# Shaping an antibody to a SPOR domain-containing protein

How can an antibody hold a surface that is part strand and part loop, where acidic and basic side chains mingle with greasy ones? Burying a hydrophobic group usually pays, but a polar group stripped of water needs a new partner. This site, on a SPOR domain-containing protein from Betaproteobacteria, poses both problems at once.

Target sequence: MANRILSSHDSPGADRCVDVFVRDDGSFGFEEYRRDPEDLRGWQCLNRYGRLAFPTEAEAREAAKSAVPWMSEDAQ

Starting antibody variable domains: VH: DVQLQESGPGLVKPSQSLSLTCSVTGYLVAYRSWWNWIRQFPGNKLEWMGYIDNSGKTRYNPSLKNRVSITRDTSKNQFFLKLNSVTAEDTARYYCTRVQDYWGYWGQGTLVTVSA VL: DIVMTQSQKFMSTSVGDRVSITCKASQNINDYLAWYQQKPGQSPKLLIYSASTRHTGVPDRFTGSGSGTDFTLTINNMKSEDLADYFCQQLKSVPGTFGAGTKLELK

All structures and outcomes here are model predictions, untested by experiment. H: marks the antibody's heavy chain and L: its light chain, while target residues have no prefix. Numbering is sequential along each chain. Each variant is built on the current lead, initially the starting design, and compared with it.

## Phenylalanine in place of L:Tyr32

Q: What happens when this CDR-L1 ring loses its hydroxyl?

A: Computed binding hardly moves, so the tyrosine stays. It lies against Arg41 and hydrogen-bonds to it. Phenylalanine gives up that bond but rests on both Arg41 and Asp39, suggesting that the ring matters more than the hydroxyl.

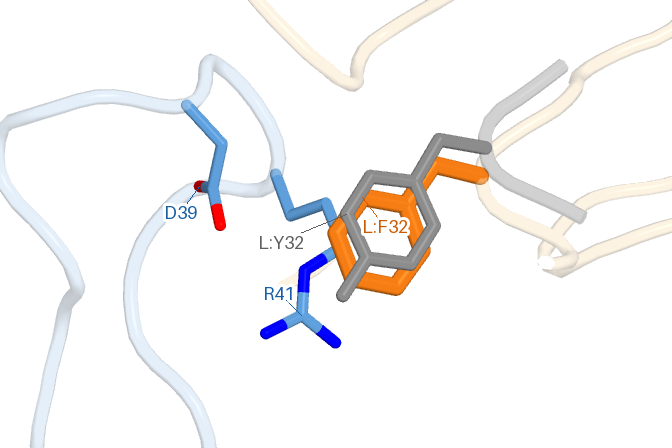
Phenylalanine in place of L:Tyr32 near Asp39 and Arg41, with the old side chain gray, the new one orange and target residues blue. In every panel, a dashed line is a polar contact in that particular model; the text counts only contacts that most of the models share.

## Tyrosine in place of H:Trp34, threonine in place of H:Val99

Q: How do more polar residues fare in CDR-H1 and CDR-H3?

A: This variant is expected to be a stronger binder and becomes the current lead. Tryptophan covers Arg35, Asp39, Leu40 and Gly42. Tyrosine shifts to Arg35, Gly42 and Trp43, adding a hydrogen bond to Arg35. Threonine, like valine, only grazes Leu40 through Gly42. The new bond may help, but the mutations' contributions cannot be separated.

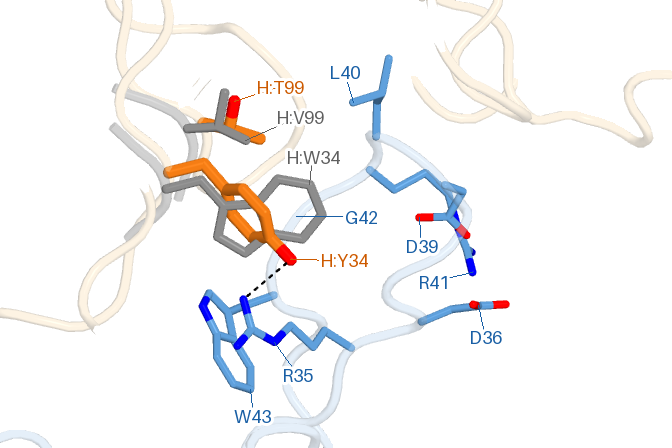
Tyrosine in place of H:Trp34 and threonine in place of H:Val99, with Arg35 and the stretch from Asp39 to Trp43.

## Serine in place of H:Arg32, arginine in place of H:Asn54

Q: What if an arginine moves from CDR-H1 to CDR-H2?

A: The variant is much less likely to bind, by the model, and is dropped. H:Arg32 forms a salt bridge with Asp19, hydrogen-bonds to Tyr33 and, through its backbone, to Ser8, and lies against Cys17 and Trp43. Serine keeps only the Trp43 contact. At position 54, hydrogen bonds to Asp10 and Trp43 give way to packing and an Asp10 salt bridge. One ion pair apparently cannot replace a whole network.

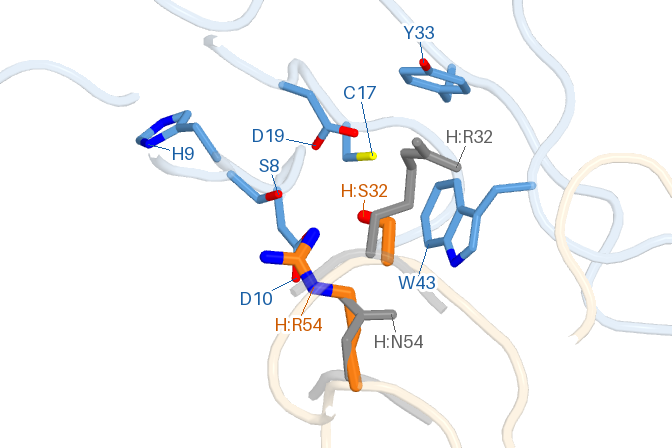
Serine in place of H:Arg32 and arginine in place of H:Asn54, with Ser8, Asp10, Cys17, Asp19, Tyr33 and Trp43.

## Proline in place of H:Ser33, methionine in place of L:Leu91

Q: What comes of a stiffer CDR-H1 and a more flexible side chain in CDR-L3?

A: Computed binding goes down sharply, and the current lead stands. Methionine preserves leucine's packing and backbone hydrogen bond with Leu40. Proline loses serine's faint contact with Trp43, while nearby H:Tyr31 lets go of Leu6 and Ser7. Proline may distort the loop, though it is not tested alone.

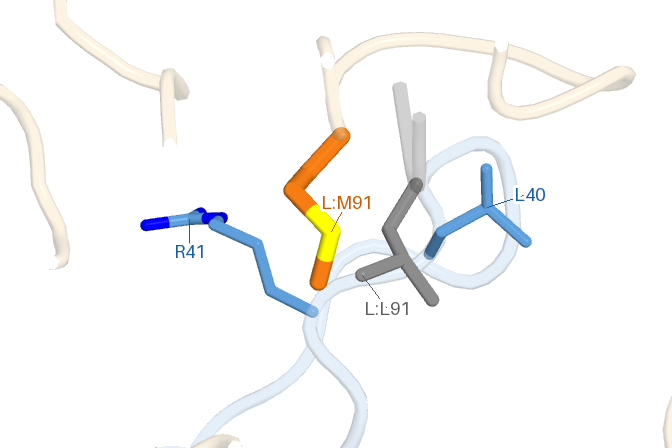
Methionine in place of L:Leu91, with Leu40 and Arg41.

## Leucine in place of H:Tyr31

Q: What does an aliphatic side chain do at this CDR-H1 position?

A: By the model, the variant is more likely to bind, and it takes over as the current lead. Tyrosine runs along the strand from Ile5 to Ser8 and hydrogen-bonds to the Leu6 backbone. Leucine loses that bond and settles against Ile5 and Ser7. Fewer contacts do not explain a gain, but a compact, greasy side chain may fit better beside Ile5.

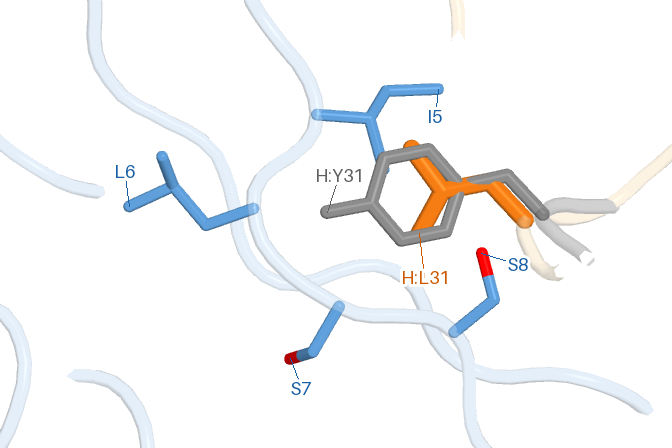
Leucine in place of H:Tyr31, beside Ile5, Leu6, Ser7 and Ser8.

## Aspartate in place of H:Tyr102

Q: How does CDR-H3 respond to a negative charge?

A: Predicted binding is about the same, and the mutation is not kept. Both residues merely brush Arg41. Opposite charges attract, but no salt bridge forms here.

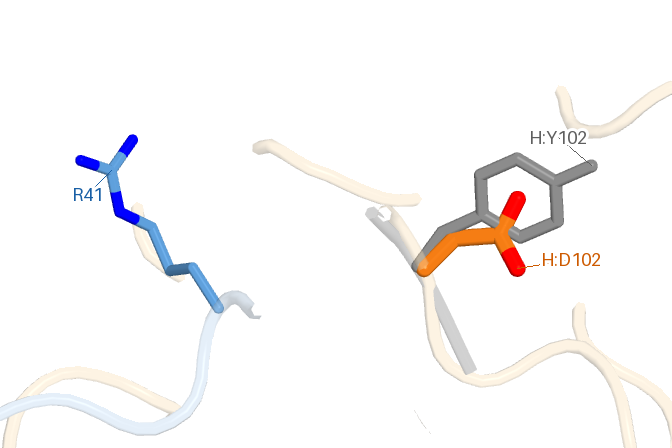
Aspartate in place of H:Tyr102, near Arg41.

## Asparagine in place of H:Ser55, arginine in place of L:Gly96

Q: What do larger polar residues bring to CDR-H2 and CDR-L3?

A: A much weaker binder is expected, so neither is retained. The original residues scarcely reach the target. Asparagine now hydrogen-bonds to Asp10, and arginine to the Leu40 backbone. However, L:Leu91 loses its hold on Leu40, and H:Gln100 its backbone bond with Trp43. The new contacts seem to displace more valuable ones.

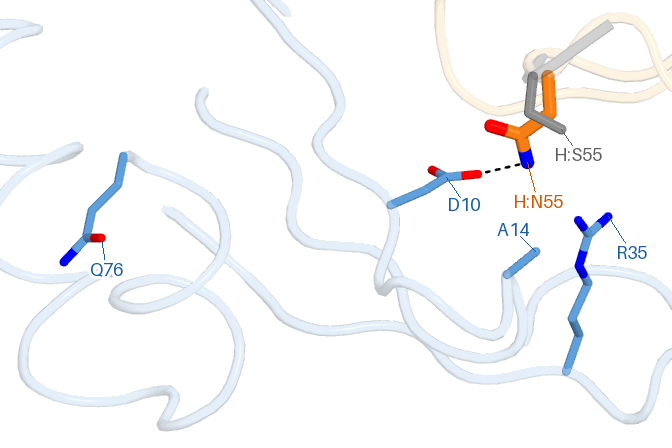
Asparagine in place of H:Ser55, with Asp10, Ala14 and Arg35.

## Tyrosine in place of H:Ser55, proline in place of L:Gly96

Q: And with rings at those two positions?

A: Computed binding goes down, leaving the current lead in place. Tyrosine hydrogen-bonds to Asp10 and reaches Ala14, Arg35 and Trp43, while proline presses on Leu40. H:Tyr102 also engages Arg41. But H:Arg32 loses its Ser8 bond and its packing against Asp19, and H:Leu31 leaves Ser7. Gains in one region may be loosening another.

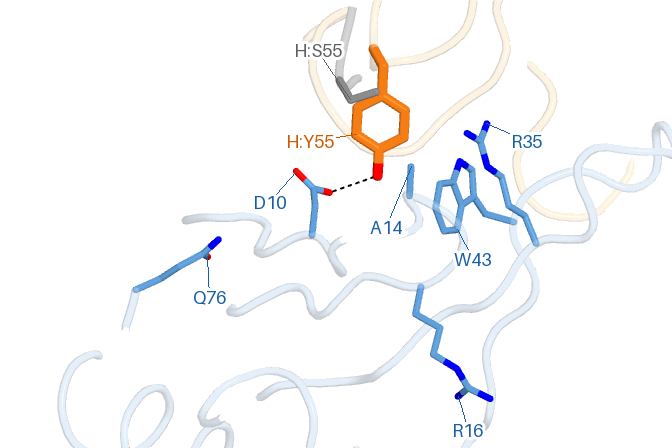
Tyrosine in place of H:Ser55, with Asp10, Ala14, Arg35 and Trp43.

## Asparagine in place of H:Ser33, serine in place of L:Gly96

Q: What about modest increases in size in CDR-H1 and CDR-L3?

A: The model makes this variant less likely to bind, and it is set aside. Position 33 still only skims Trp43, and position 96 Leu40. The contacts offer no explanation, though loop shape could be involved.

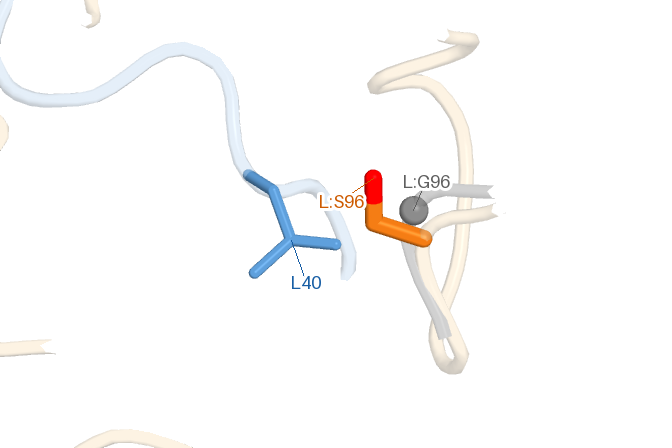
Serine in place of L:Gly96, near Leu40.

## Aspartate in place of both H:Gln100 and H:Tyr102

Q: What happens with two added acids in CDR-H3?

A: Computed binding goes up, and both mutations enter the current lead. Position 100 keeps its backbone hydrogen bond with Trp43, and position 102 still hardly meets Arg41. Since H:Asp102 alone makes little difference, the gain points to H:Asp100 or the combination. Longer-range attraction to Arg41 is conceivable, but no new contact accounts for the result.

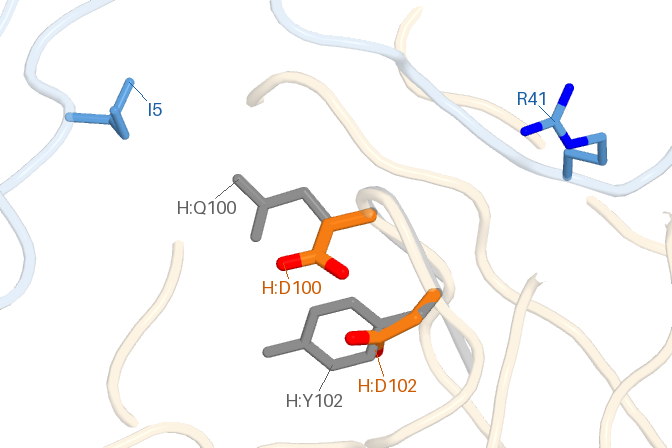
Aspartate in place of H:Gln100 and H:Tyr102, with Ile5 and Arg41.

## Proline in place of L:Tyr32, isoleucine in place of L:Gly96

Q: How do these nonpolar residues suit CDR-L1 and CDR-L3?

A: The variant is expected to be a far weaker binder and is discarded. Proline keeps tyrosine's contact with Arg41 but loses the one with Asp39. Isoleucine leans on Leu40, while H:Trp48 loses contact with that residue. The bonds from H:Trp103 to the Leu40 backbone and from H:Asp100 to Trp43 also vanish, suggesting that the target's loop is pushed out of position.

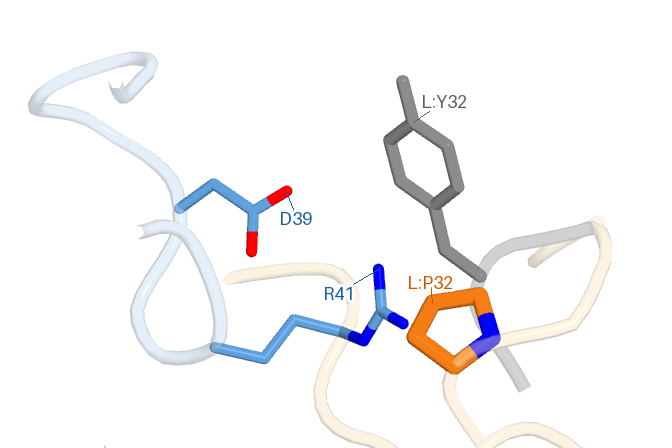
Proline in place of L:Tyr32, with Asp39 and Arg41.

## Leucine in place of H:Tyr34, tryptophan in place of L:Pro95

Q: What if CDR-H1 gives up an aromatic ring and CDR-L3 gains one?

A: Computed binding holds roughly level, and the current lead is unchanged. Leucine touches only Arg35, without tyrosine's hydrogen bond. Tryptophan makes no lasting contact where proline grazes Leu40. Meanwhile H:Tyr51 bonds to Arg35, H:Lys57 bonds to the Pro12 backbone, and H:Arg59 pairs with Glu38, which may compensate.

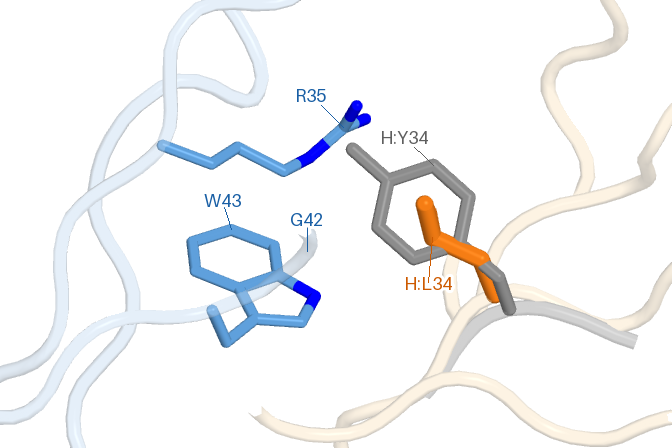
Leucine in place of H:Tyr34, with Arg35, Gly42 and Trp43.

## Isoleucine in place of H:Leu31, lysine in place of H:Ser33

Q: How does CDR-H1 take earlier branching and an added positive charge?

A: Binding becomes far less likely, by the model, so both are dropped. Isoleucine keeps Ile5 and Ser7 but loses Ser8, which leucine by now also touches. Lysine only brushes Ile5 and Trp43. Such small contact changes hardly explain the fall, though a long, charged side chain may fit poorly where serine sits.

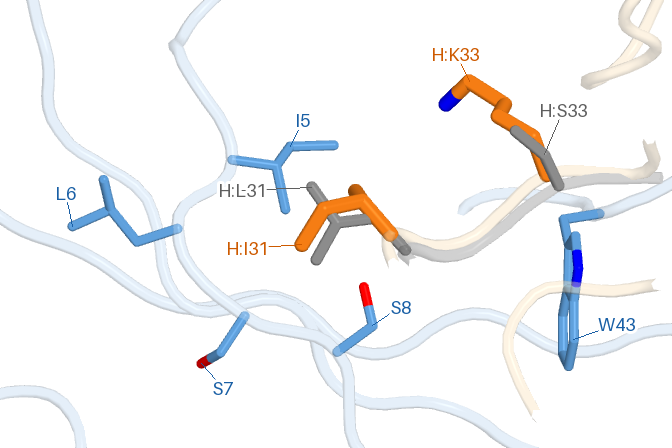
Isoleucine in place of H:Leu31 and lysine in place of H:Ser33, with Ile5 through Ser8 and Trp43.

## Tyrosine in place of H:Thr99, valine in place of L:Tyr32

Q: What follows when a tyrosine moves from CDR-L1 to CDR-H3?

A: Computed binding goes down steeply, and the variant is not kept. The new tyrosine scarcely touches Leu40 and Arg41, and valine holds Arg41 but not Asp39. Although L:Asp31 and L:Leu91 gain bonds to Arg41, H:Asp100 and H:Trp103 lose theirs to the target's backbone. Either mutation could be unseating the loop.

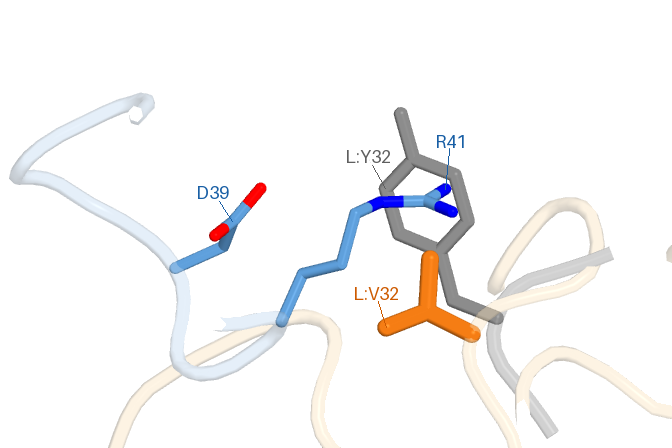
Valine in place of L:Tyr32, with Asp39 and Arg41.

## Valine in place of H:Arg32, lysine in place of H:Tyr51

Q: What if CDR-H1 loses a positive charge and CDR-H2 gains one?

A: The model expects a much weaker binder, and the current lead remains. It cannot place this variant reliably, so the new contacts are unknown. Valine cannot form arginine's salt bridge with Asp19, and lysine puts a charge where tyrosine rests against greasy Leu40. Both are plausible causes.

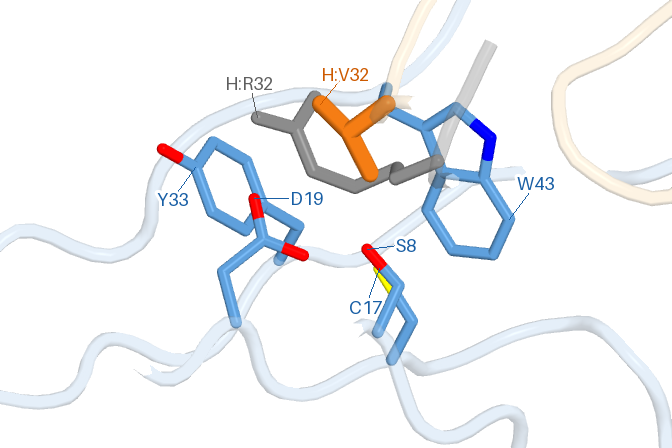
Valine in place of H:Arg32, with Ser8, Cys17, Asp19, Tyr33 and Trp43.

## Leucine in place of both H:Asp100 and L:Gly96

Q: What does a leucine in each CDR3 do?

A: This variant is far less likely to bind, by the model, and is left behind. Position 100 loses its backbone bond with Trp43 and just grazes Ile5. Position 96 still makes little contact with Leu40. H:Trp48 and H:Trp103 release Leu40, and H:Arg59 releases Pro37, so the target's loop appears to shift.

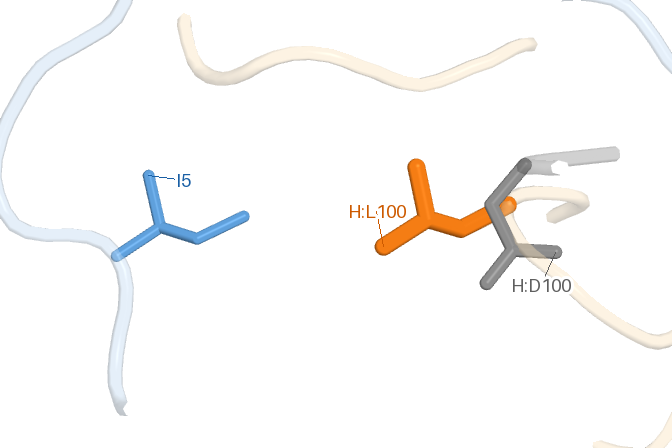
Leucine in place of H:Asp100, near Ile5.

## Aspartate in place of H:Arg32, asparagine in place of L:Ser93

Q: What comes of a charge reversal in CDR-H1 with a mild change in CDR-L3?

A: Computed binding goes down a long way, and neither mutation survives. Aspartate still touches Cys17 and Trp43, but loses the Ser8 and Tyr33 bonds and brings negative charge close to Asp19. Asparagine, like serine, only skirts Glu38 and Leu40. Turning a salt bridge into repulsion is the likelier cause.

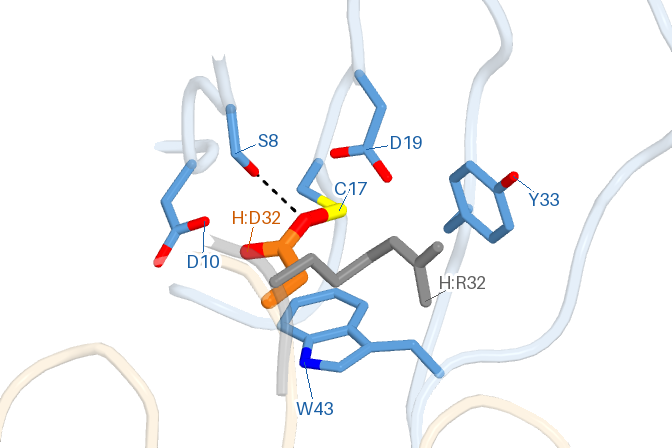
Aspartate in place of H:Arg32, with Ser8, Cys17, Asp19, Tyr33 and Trp43.

## Asparagine in place of H:Lys57

Q: What happens when this CDR-H2 position becomes neutral?

A: The model sees essentially no change in binding, so lysine stays. Lysine brushes Pro37 and asparagine brushes Arg35, while H:Ser55 gains a hydrogen bond to Asp10. This position seems peripheral.

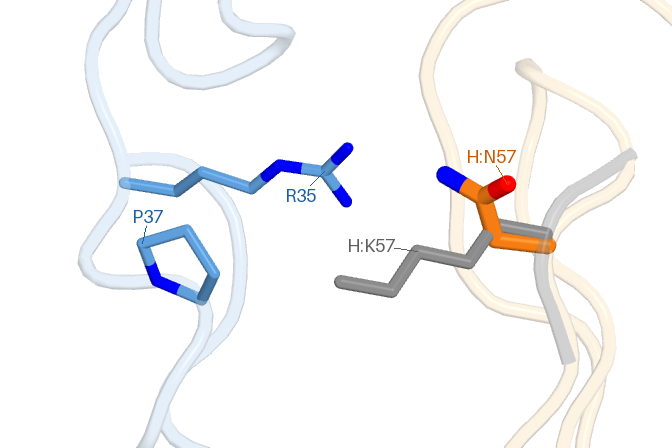
Asparagine in place of H:Lys57, with Arg35 and Pro37.

## The resulting design

The best design overall carries H:Leu31, H:Tyr34, H:Thr99, H:Asp100 and H:Asp102, with the light chain unchanged. It is expected to be a much stronger binder than the starting antibody, and its interface is predicted with confidence.

Final sequences: VH: DVQLQESGPGLVKPSQSLSLTCSVTGYLVALRSYWNWIRQFPGNKLEWMGYIDNSGKTRYNPSLKNRVSITRDTSKNQFFLKLNSVTAEDTARYYCTRTDDDWGYWGQGTLVTVSA VL: DIVMTQSQKFMSTSVGDRVSITCKASQNINDYLAWYQQKPGQSPKLLIYSASTRHTGVPDRFTGSGSGTDFTLTINNMKSEDLADYFCQQLKSVPGTFGAGTKLELK

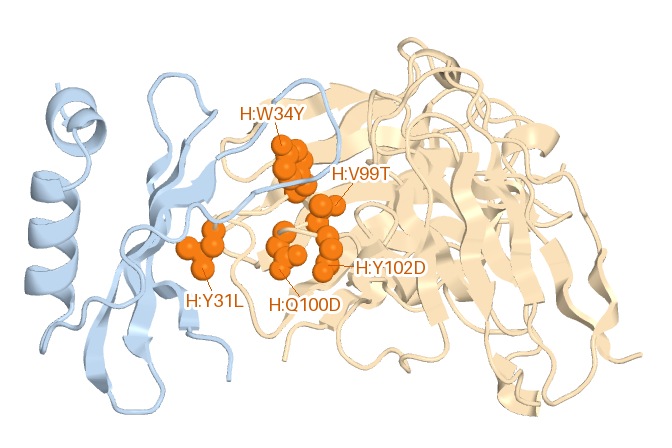
The final complex, with the target pale blue, the antibody pale orange and side chains that differ from the start as orange spheres.

## What this target wants from a binder

Along the strands, the predictions favor arginine at H:32, whose long chain and charged tip suit Asp19, Tyr33 and Trp43. Every variant replacing it has far lower computed binding, though each carries another mutation. Beside Ile5, they prefer leucine to tyrosine at H:31.

Around the loop, they favor hydrophobic walls for Leu40, supplied by H:Trp48, H:Tyr51 and L:Leu91, and hydrogen bonds to the target's backbone from H:Asp100, H:Trp103 and L:Leu91. Arg35 finds polar partners in H:Asp53 and H:Tyr34, although the latter appears replaceable. An aromatic ring at L:32 suits Arg41, and the acidic pair in CDR-H3 is favored for reasons the contacts leave open.

The predictions discourage negative charge facing Asp19 and, judging from paired mutations only, replacing the small H:Ser33 and L:Gly96. Above all, they disfavor new contacts that come at the cost of the arginine network or the bonds to the loop's backbone.